# Reshaping a helical minibinder against a bacterial isochorismatase-like protein

The target is a bacterial isochorismatase-like domain-containing protein.

Target sequence: MATIRTGNRSALLIVDVQVGVVAAAGDISRQLDHIKLAVRKARDAGVPIIWVQHDDEELPRGSAEWQWVPALAPQVDDIRVYKQHNSSFEQTTLEAELAARGVAHIVLCGAVTGWCIRATAYAALERGYDLTLIGDGHIAKRLDTGEGTVVEADAIVREFNAVLPWLSYPGRRNRVVCAREISFH

Starting design, a 70-residue minibinder: RSFDDLSDEEKEDFLEEFDVFFAAFLAYFKELRESRGDDDEDEEEESREFDAQFRYHFRGFLEQFGLELV

Computed backbone of the complex, before any changes:
Amino acid sequence: MATIRTGNRSALLIVDVQVGVVAAAGDISRQLDHIKLAVRKARDAGVPIIWVQHDDEELPRGSAEWQWVPALAPQVDDIRVYKQHNSSFEQTTLEAELAARGVAHIVLCGAVTGWCIRATAYAALERGYDLTLIGDGHIAKRLDTGEGTVVEADAIVREFNAVLPWLSYPGRRNRVVCAREISFH
Amino acid sequence: RSFDDLSDEEKEDFLEEFDVFFAAFLAYFKELRESRGDDDEDEEEESREFDAQFRYHFRGFLEQFGLELV
């Protein structure tokens, strides 16, 4: 197996679990519990934890809606990345933060499945990282297609969990693992 | 550990961060209620949901300072 990154560490990446991003997703306490479990595991293993926070005209920096969902509490020495586009890599410090820590494997969770999570997952794989998606740690919202058709949130989550492990990326691993099965050891 | 065990600096940080937390929680709870549409709920049911959601989220906030909800 060939890796195209020079490092050998994992990092936990938590994307956009913010008031204004996820409140319309209903009760997300189960997904939050799974994200918190992953955080505890990463912290116990000494793995870098990176919190990615989105802002744009509809989600202004500093607003109440921009804040992390209150149940999540980034620690002061965790890594913070700020973004304005769907991929967590696009015009951000993320790749530099990962390189500084020798990271070659990203464990991904957060919101929203069909948008920033999918964009970040594909960008990570294209950039040469191994990727593990926490299959029960990403949050979708129902999608109105604008033609009287609605795609329910659970269908979006199931679709991505089913498709991601089968995508072809030579020299990289792409997998989906539930929070309780994640190991950073 | 309790709030009284925190240093003066930690207590000041806690109070400042609590204001941010509470503003975020109120925004979150408002959007959560609005996402359900015009449900026919009374004030007592809303109050119970508020308390349950607050306790869940406040526990996460307390963990930041090494504290537990009693």
């Amino acid at each position: 197996m060939a890796t195209i990154r020079t490092g050998n560490r994992s990092a936990l990446l938590i994307v956009d679990v913010q008031v204004g991003v996820v409140a319309a997703a209903g009760d997300i306490s189960r997904q939050l519990d799974h994200i918190k479990l992953a955080v505890r595991k990463a912290r116990d293993a000494g793995v870098p934890i990176i919190w990615v926070q989105h802002d744009d005209e509809e989600l202004p920096r500093g607003s109440a809606e921009w804040q992390w969902v209150p149940a999540l509490a980034p620690q002061v020495d965790d890594i913070r990345v700020y973004k304005q586009h769907n991929s967590s890599f696009e015009q951000t410090t993320l790749e530099a933060e990962l390189a500084a820590r020798g990271v070659a494997h990203i464990v991904l969770c957060g919101a929203v499945t069909g948008w920033c999570i999918r964009a970040t997952a594909y960008a990570a794989l294209e950039r040469g990282y191994d990727l593990t998606l926490i299959g029960d740690g990403h949050i979708a919202k129902r999608l109105d297609t604008g033609e009287g058709t609605v795609v329910e949130a659970d269908a979006i989550v199931r679709e991505f969990n089913a498709v991601l492990p089968w995508l072809s990326y030579p020299g990289r691993r792409n997998r989906v693992v539930c929070a309780r099965e994640i190991s950073f050891h | 550990r309790s709030f009284d065990d925190l240093s003066d600096e930690e207590k000041e940080d806690f109070l400042e961060e609590f204001d941010v937390f509470f503003a975020a929680f109120l925004a979150y709870f408002k959007e959560l209620r609005e996402s359900r549409g015009d449900d026919d709920e009374d004030e007592e049911e809303e109050s119970r949901e508020f308390d349950a959601q607050f306790r869940y989220h406040f526990r996460g906030f307390l963990e930041q300072f090494g504290l537990e909800l009693v």

All structures and outcomes here come from computed models of the complex, not from measurements.

The binder meets the target with two helices. On helix 1, V20 and A24 rest against target Q67, F21 against target P70, and A27 against target A64. Further along, binder Y28 covers target V19 and A23, while binder E31, L32 and S35 reach target A23, G26 and A24, respectively.

On helix 2, Y56 lies against target S29, L32, D33 and A71, hydrogen bonding to D33 and the S29 backbone. Binder H57 sits on target P70 and A71 and bonds to the A71 backbone. Binder E63 forms a salt bridge with target K36, and binder Q64 touches target A73.

## 1. Y56V

Y56V makes a far poorer predicted binder. The model no longer places the binder with confidence. Valine has neither the reach nor the hydroxyl of tyrosine, so it probably cannot replace the packing and hydrogen bonds around target S29 and D33.

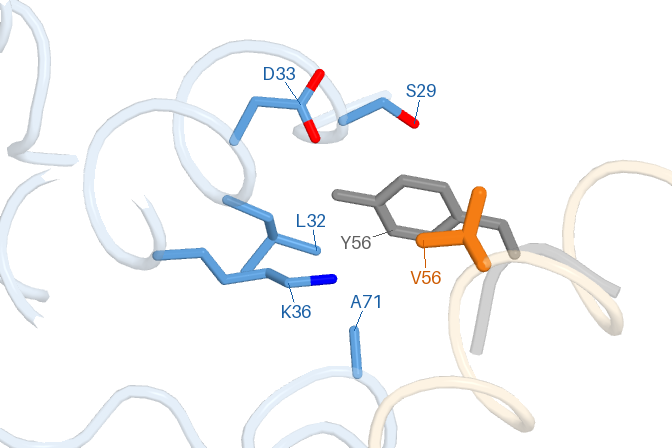
Y56V beside target S29, L32, D33, K36 and A71, with the old side chain gray, the new one orange and target residues blue. These views use one predicted model apiece and draw its polar contacts as dashes; the text counts only contacts that most of the models share.

## 2. Y28W, E31D, S35D and Y56N

Together, Y28W, E31D, S35D and Y56N come out far behind in the prediction. No reliable pose emerges. Removing the tyrosine at binder position 56 is a plausible cause, but the residues facing target V19, A23 and A24 change too.

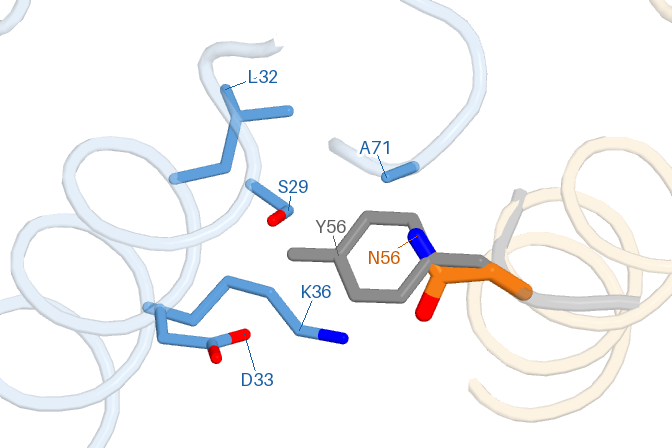
Y56N laid onto the earlier design's pose, near target S29, L32, D33, K36 and A71.

## 3. V20I

V20I leaves predicted binding about the same. Isoleucine rests on target Q67 just as valine does, and its extra carbon finds no new partner. The starting design remains the working design.

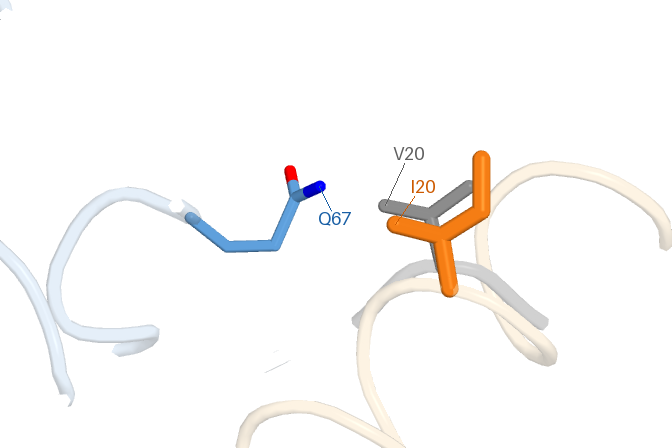
V20I next to target Q67.

## 4. E31L

With E31L, the design is predicted to bind better. The glutamate touched target A23 but sat near the like charge of target E65. Leucine keeps the A23 contact and also packs against target V19 and E65. The benefit probably comes from removing repulsion and adding nonpolar surface. E31L enters the working design.

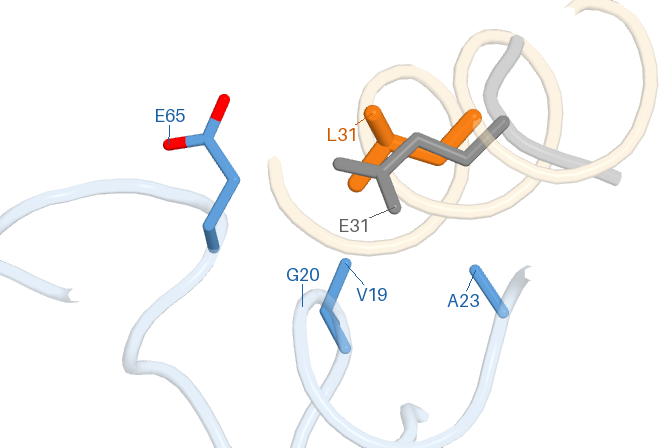
E31L among target V19, G20, A23 and E65.

## 5. F25G and G60V

Pairing F25G with G60V brings a large predicted loss. Binder F25 only grazed target P70, as G60 did target K36 and A71, yet the pose becomes uncertain. Glycine may weaken helix 1, or valine may crowd the target from helix 2; this variant cannot separate the two.

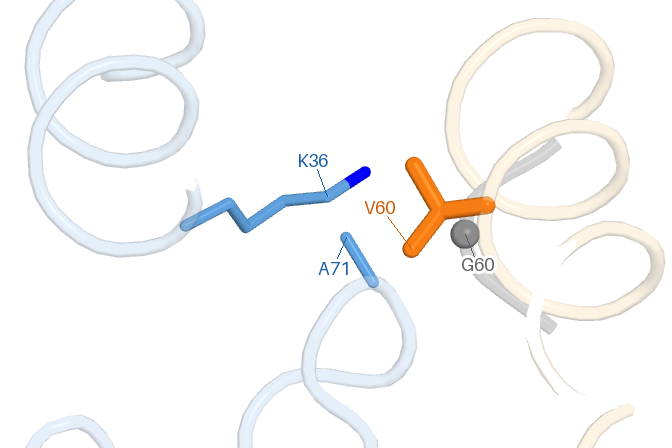
G60V laid onto the earlier design's pose, near target K36 and A71.

## 6. L31Y and L32I

The variant with L31Y and L32I is a poorer predicted binder. Tyrosine keeps target A23 and E65 but loses V19. Isoleucine gives up target G26 and only brushes A23, and binder Y28 loses its own A23 contact. The new shapes seem to fit this patch less closely.

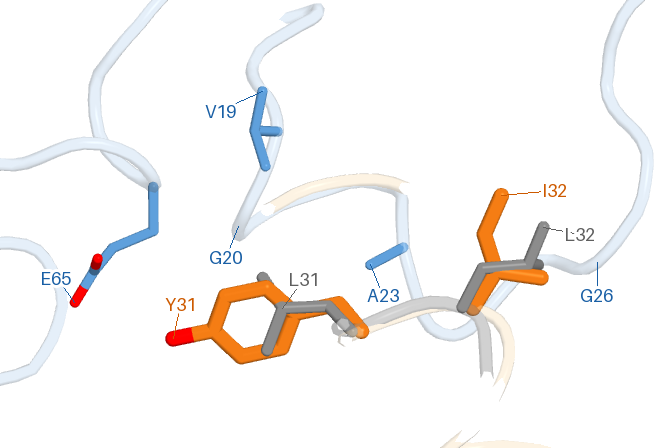
L31Y and L32I with target V19, G20, A23, G26 and E65.

## 7. Y56W

Y56W is predicted to bind worse. Tryptophan packs against target L32, K36 and A71, but the hydrogen bonds to S29 and D33 disappear. A large ring appears sufficient to hold the pose, which valine could not do, while tyrosine adds a polar fit that tryptophan lacks.

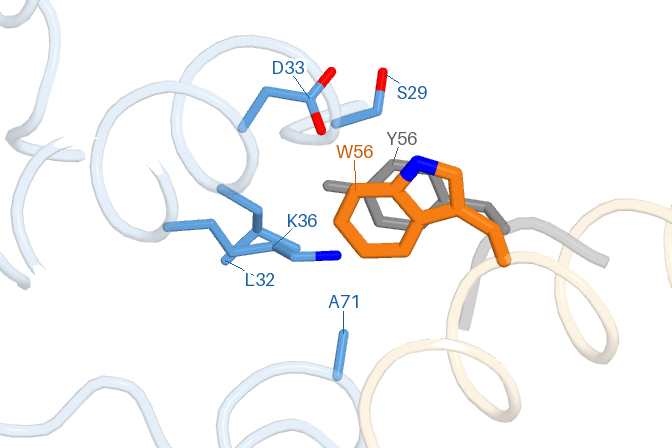
Y56W amid target S29, L32, D33, K36 and A71.

## 8. A27Y and Y56N

A27Y with Y56N falls far behind in the prediction. The binder's placement is unresolved. Asparagine can hydrogen bond but is probably too short to stand in for tyrosine. A bulky ring at binder position 27, where alanine met target A64, may also interfere.

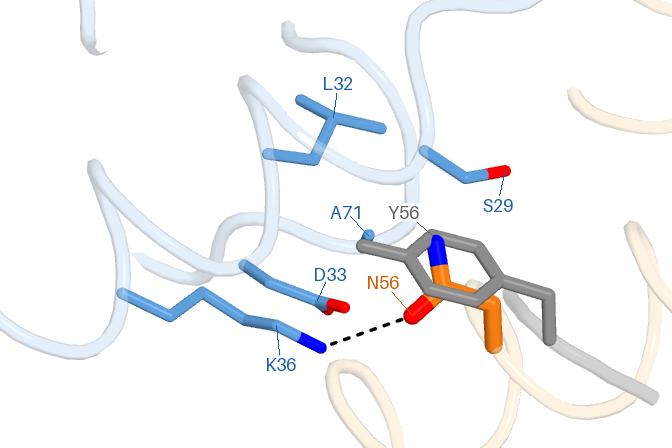
Y56N near target S29, L32, D33, K36 and A71.

## 9. A24K, Y28W, L32S and Q64N

Combining A24K, Y28W, L32S and Q64N gives a much poorer predicted binder. Without a trustworthy pose, no single cause stands out. The changes put a charge near target V19, Q67 and P70, enlarge the ring over target V19 and A23, and shorten the side chains that reached target G26 and A73.

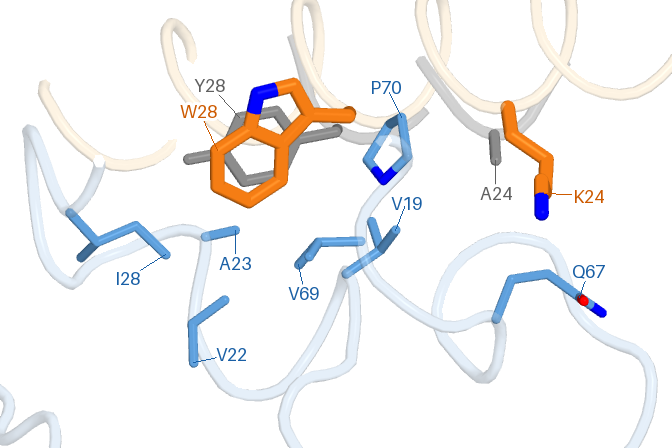
Y28W and A24K with target V19, V22, A23, I28, Q67, V69 and P70.

## 10. F21L and F25M

F21L and F25M yield a predicted loss. Leucine at binder position 21 lets go of target P70, although the methionine now packs there. Binder A27 gains target E65 and binder H57 gains target V69, while binder L31 loses target V19. Aromatic rings stack well on proline, which may explain why the exchange falls short.

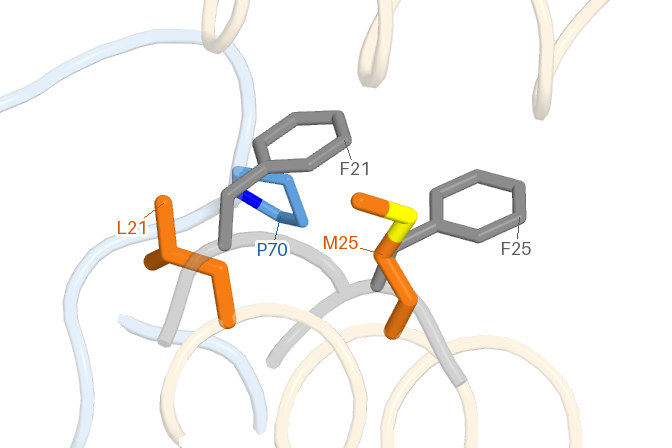
F21L and F25M around target P70.

## 11. Y56L and G60N

With Y56L and G60N, predicted binding is far worse. The model finds no dependable arrangement. Leucine cannot make the tyrosine's hydrogen bonds to target S29 and D33, and asparagine adds bulk near target K36 and A71. Either could contribute.

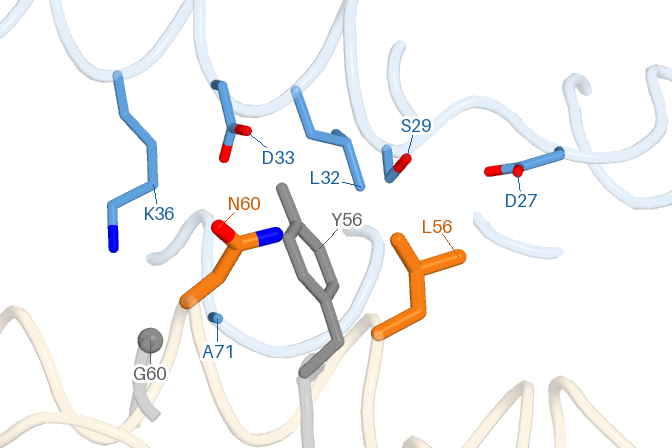
Y56L and G60N with target D27, S29, L32, D33, K36 and A71.

## 12. K30R and D42S

K30R with D42S comes out ahead in the prediction. The lysine on helix 1 had no stable partner, whereas arginine forms a salt bridge with target E65, though binder L31 loses target V19. Binder position 42, in a loop, makes no lasting contact either way. The salt bridge is the likelier explanation, but it is not tested alone. Both changes are carried forward.

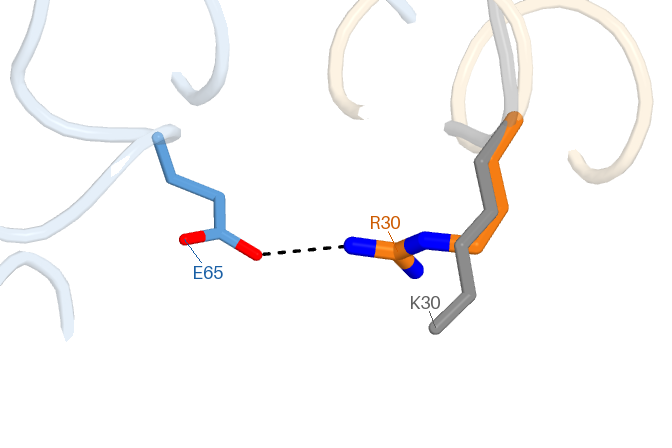
K30R beside target E65.

## 13. F25L and H57L

A large predicted loss follows F25L and H57L. Binder position 25 still only skims target P70. At position 57, close packing on target P70 and A71 fades to light contact, and the hydrogen bond to the A71 backbone goes. Binder Q64 also loses target A73, while binder L31 regains target V19. These contacts suggest that losing the histidine matters most.

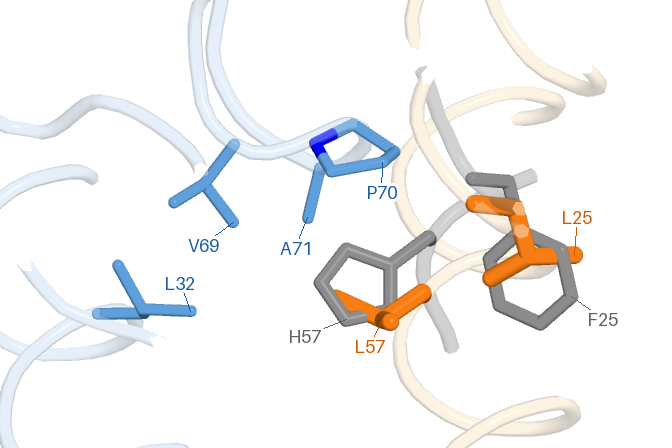
H57L and F25L with target L32, V69, P70 and A71.

## 14. F21W, A23P, F29M and L32F

F21W, A23P, F29M and L32F together make a better predicted binder. Tryptophan stays on target P70 and adds a hydrogen bond to its backbone, which phenylalanine cannot donate. Binder F25 now packs on P70 too. Binder F32 keeps target G26, P23 merely grazes target A64, and M29 makes no stable contact. The closer fit around P70 may explain the gain, though no change is isolated. All four join the working design.

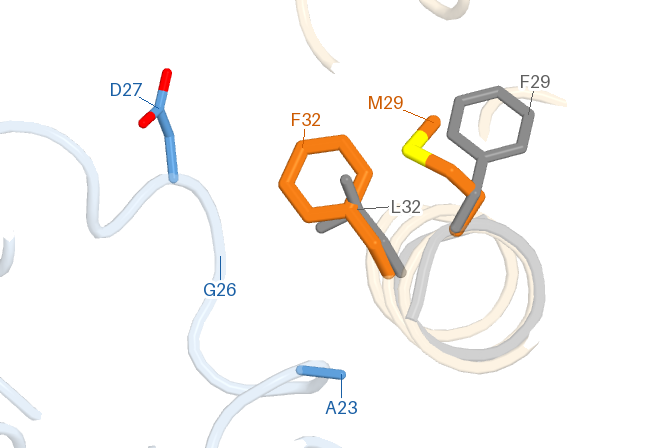
L32F and F29M near target A23, G26 and D27.

## 15. E17R and A24I

E17R and A24I produce a predicted gain. Isoleucine offers more nonpolar surface to target Q67, which alanine already touched, and binder Y56 recovers a hydrogen bond to the target D33 backbone. Binder position 17 has no lasting contact before or after, so the contacts explain the result only partly. Both changes are kept.

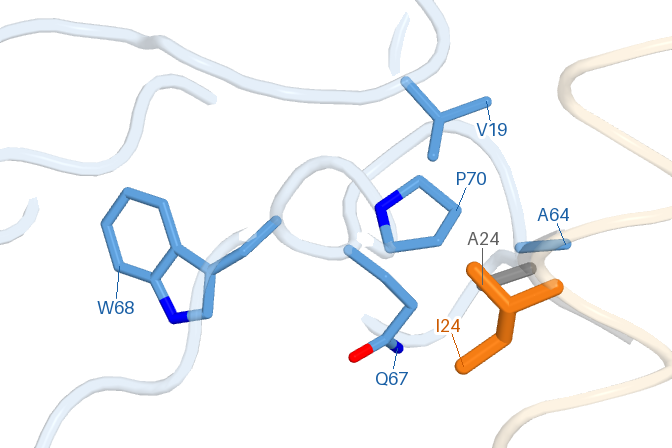
A24I among target V19, A64, Q67, W68 and P70.

## 16. F22L and G37L

F22L with G37L is about level in the prediction. Neither binder position, one in helix 1 and the other in a loop, engages the target before or after. The working design stays as it is.

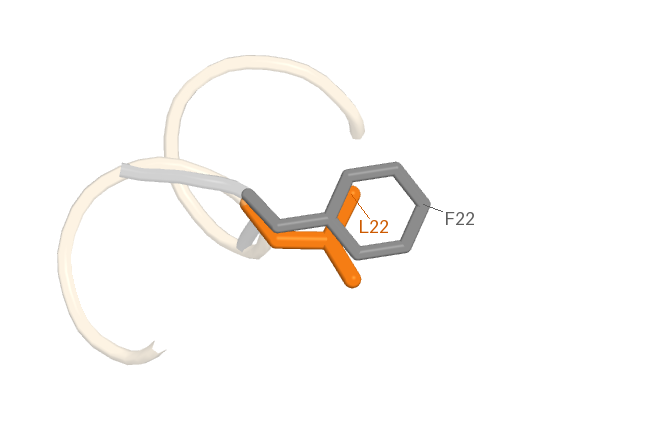
F22L, with no target residue close enough to be drawn.

## 17. E9A and V20I

E9A and V20I make no clear difference to predicted binding. Both lie on helix 1 without a stable target contact, since binder V20 by now no longer rests on target Q67. Neither is kept.

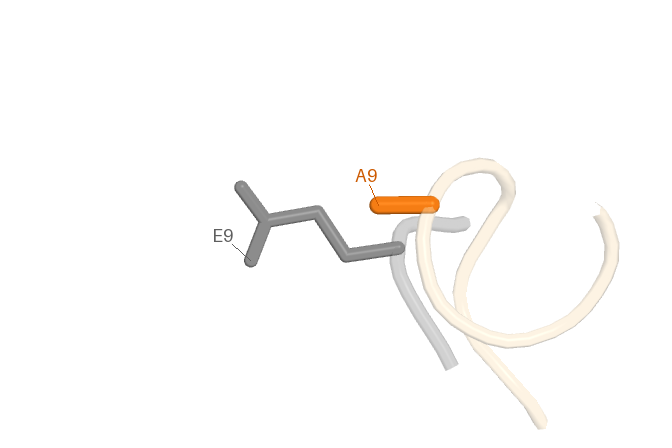
E9A, with no target residue near enough to show.

## The final design

The best design is variant 15, which carries E17R, F21W, A23P, A24I, F29M, K30R, E31L, L32F and D42S. It is predicted to bind far better than the start, and its interface is modelled with confidence.

Final sequence: RSFDDLSDEEKEDFLERFDVWFPIFLAYMRLFRESRGDDDESEEEESREFDAQFRYHFRGFLEQFGLELV

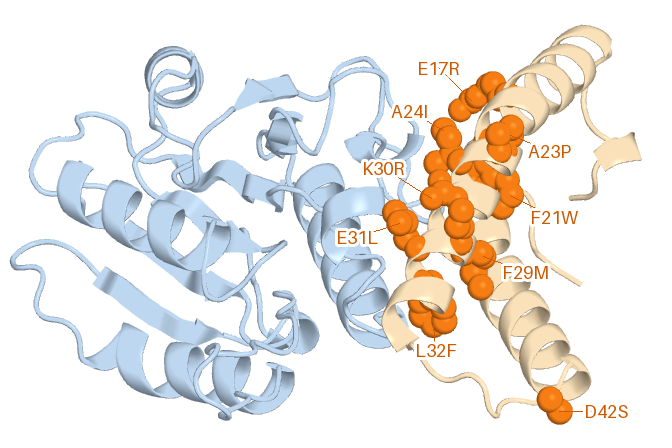
The whole final complex, with the target pale blue, the binder pale orange and side chains that differ from the start as orange spheres.

## What this target wants

On helix 2, the predictions favor tyrosine at binder position 56, combining ring packing with hydrogen bonds to target S29 and D33. They also favor histidine at 57, against target P70 and the A71 backbone. Around these, binder Q53 bonds to target D27, E63 pairs with target K36 and Q64 rests on target A73, though none of these three is tested alone.

On helix 1, the favored design surrounds target P70 with aromatic binder residues W21, F25 and Y28. It sets nonpolar side chains at binder positions 24, 31 and 32 against target Q67, A23 and G26, respectively. Near target E65, the predictions favor a positive arginine at binder position 30 and an uncharged leucine at 31.

The clearest things to avoid are replacing binder Y56, especially with a smaller residue, and placing an acid at position 31. Variants that remove binder H57, strip the rings from positions 21 or 25, or enlarge G60 or Y28 also fare worse in the predictions, but always alongside other changes, so those warnings are less certain.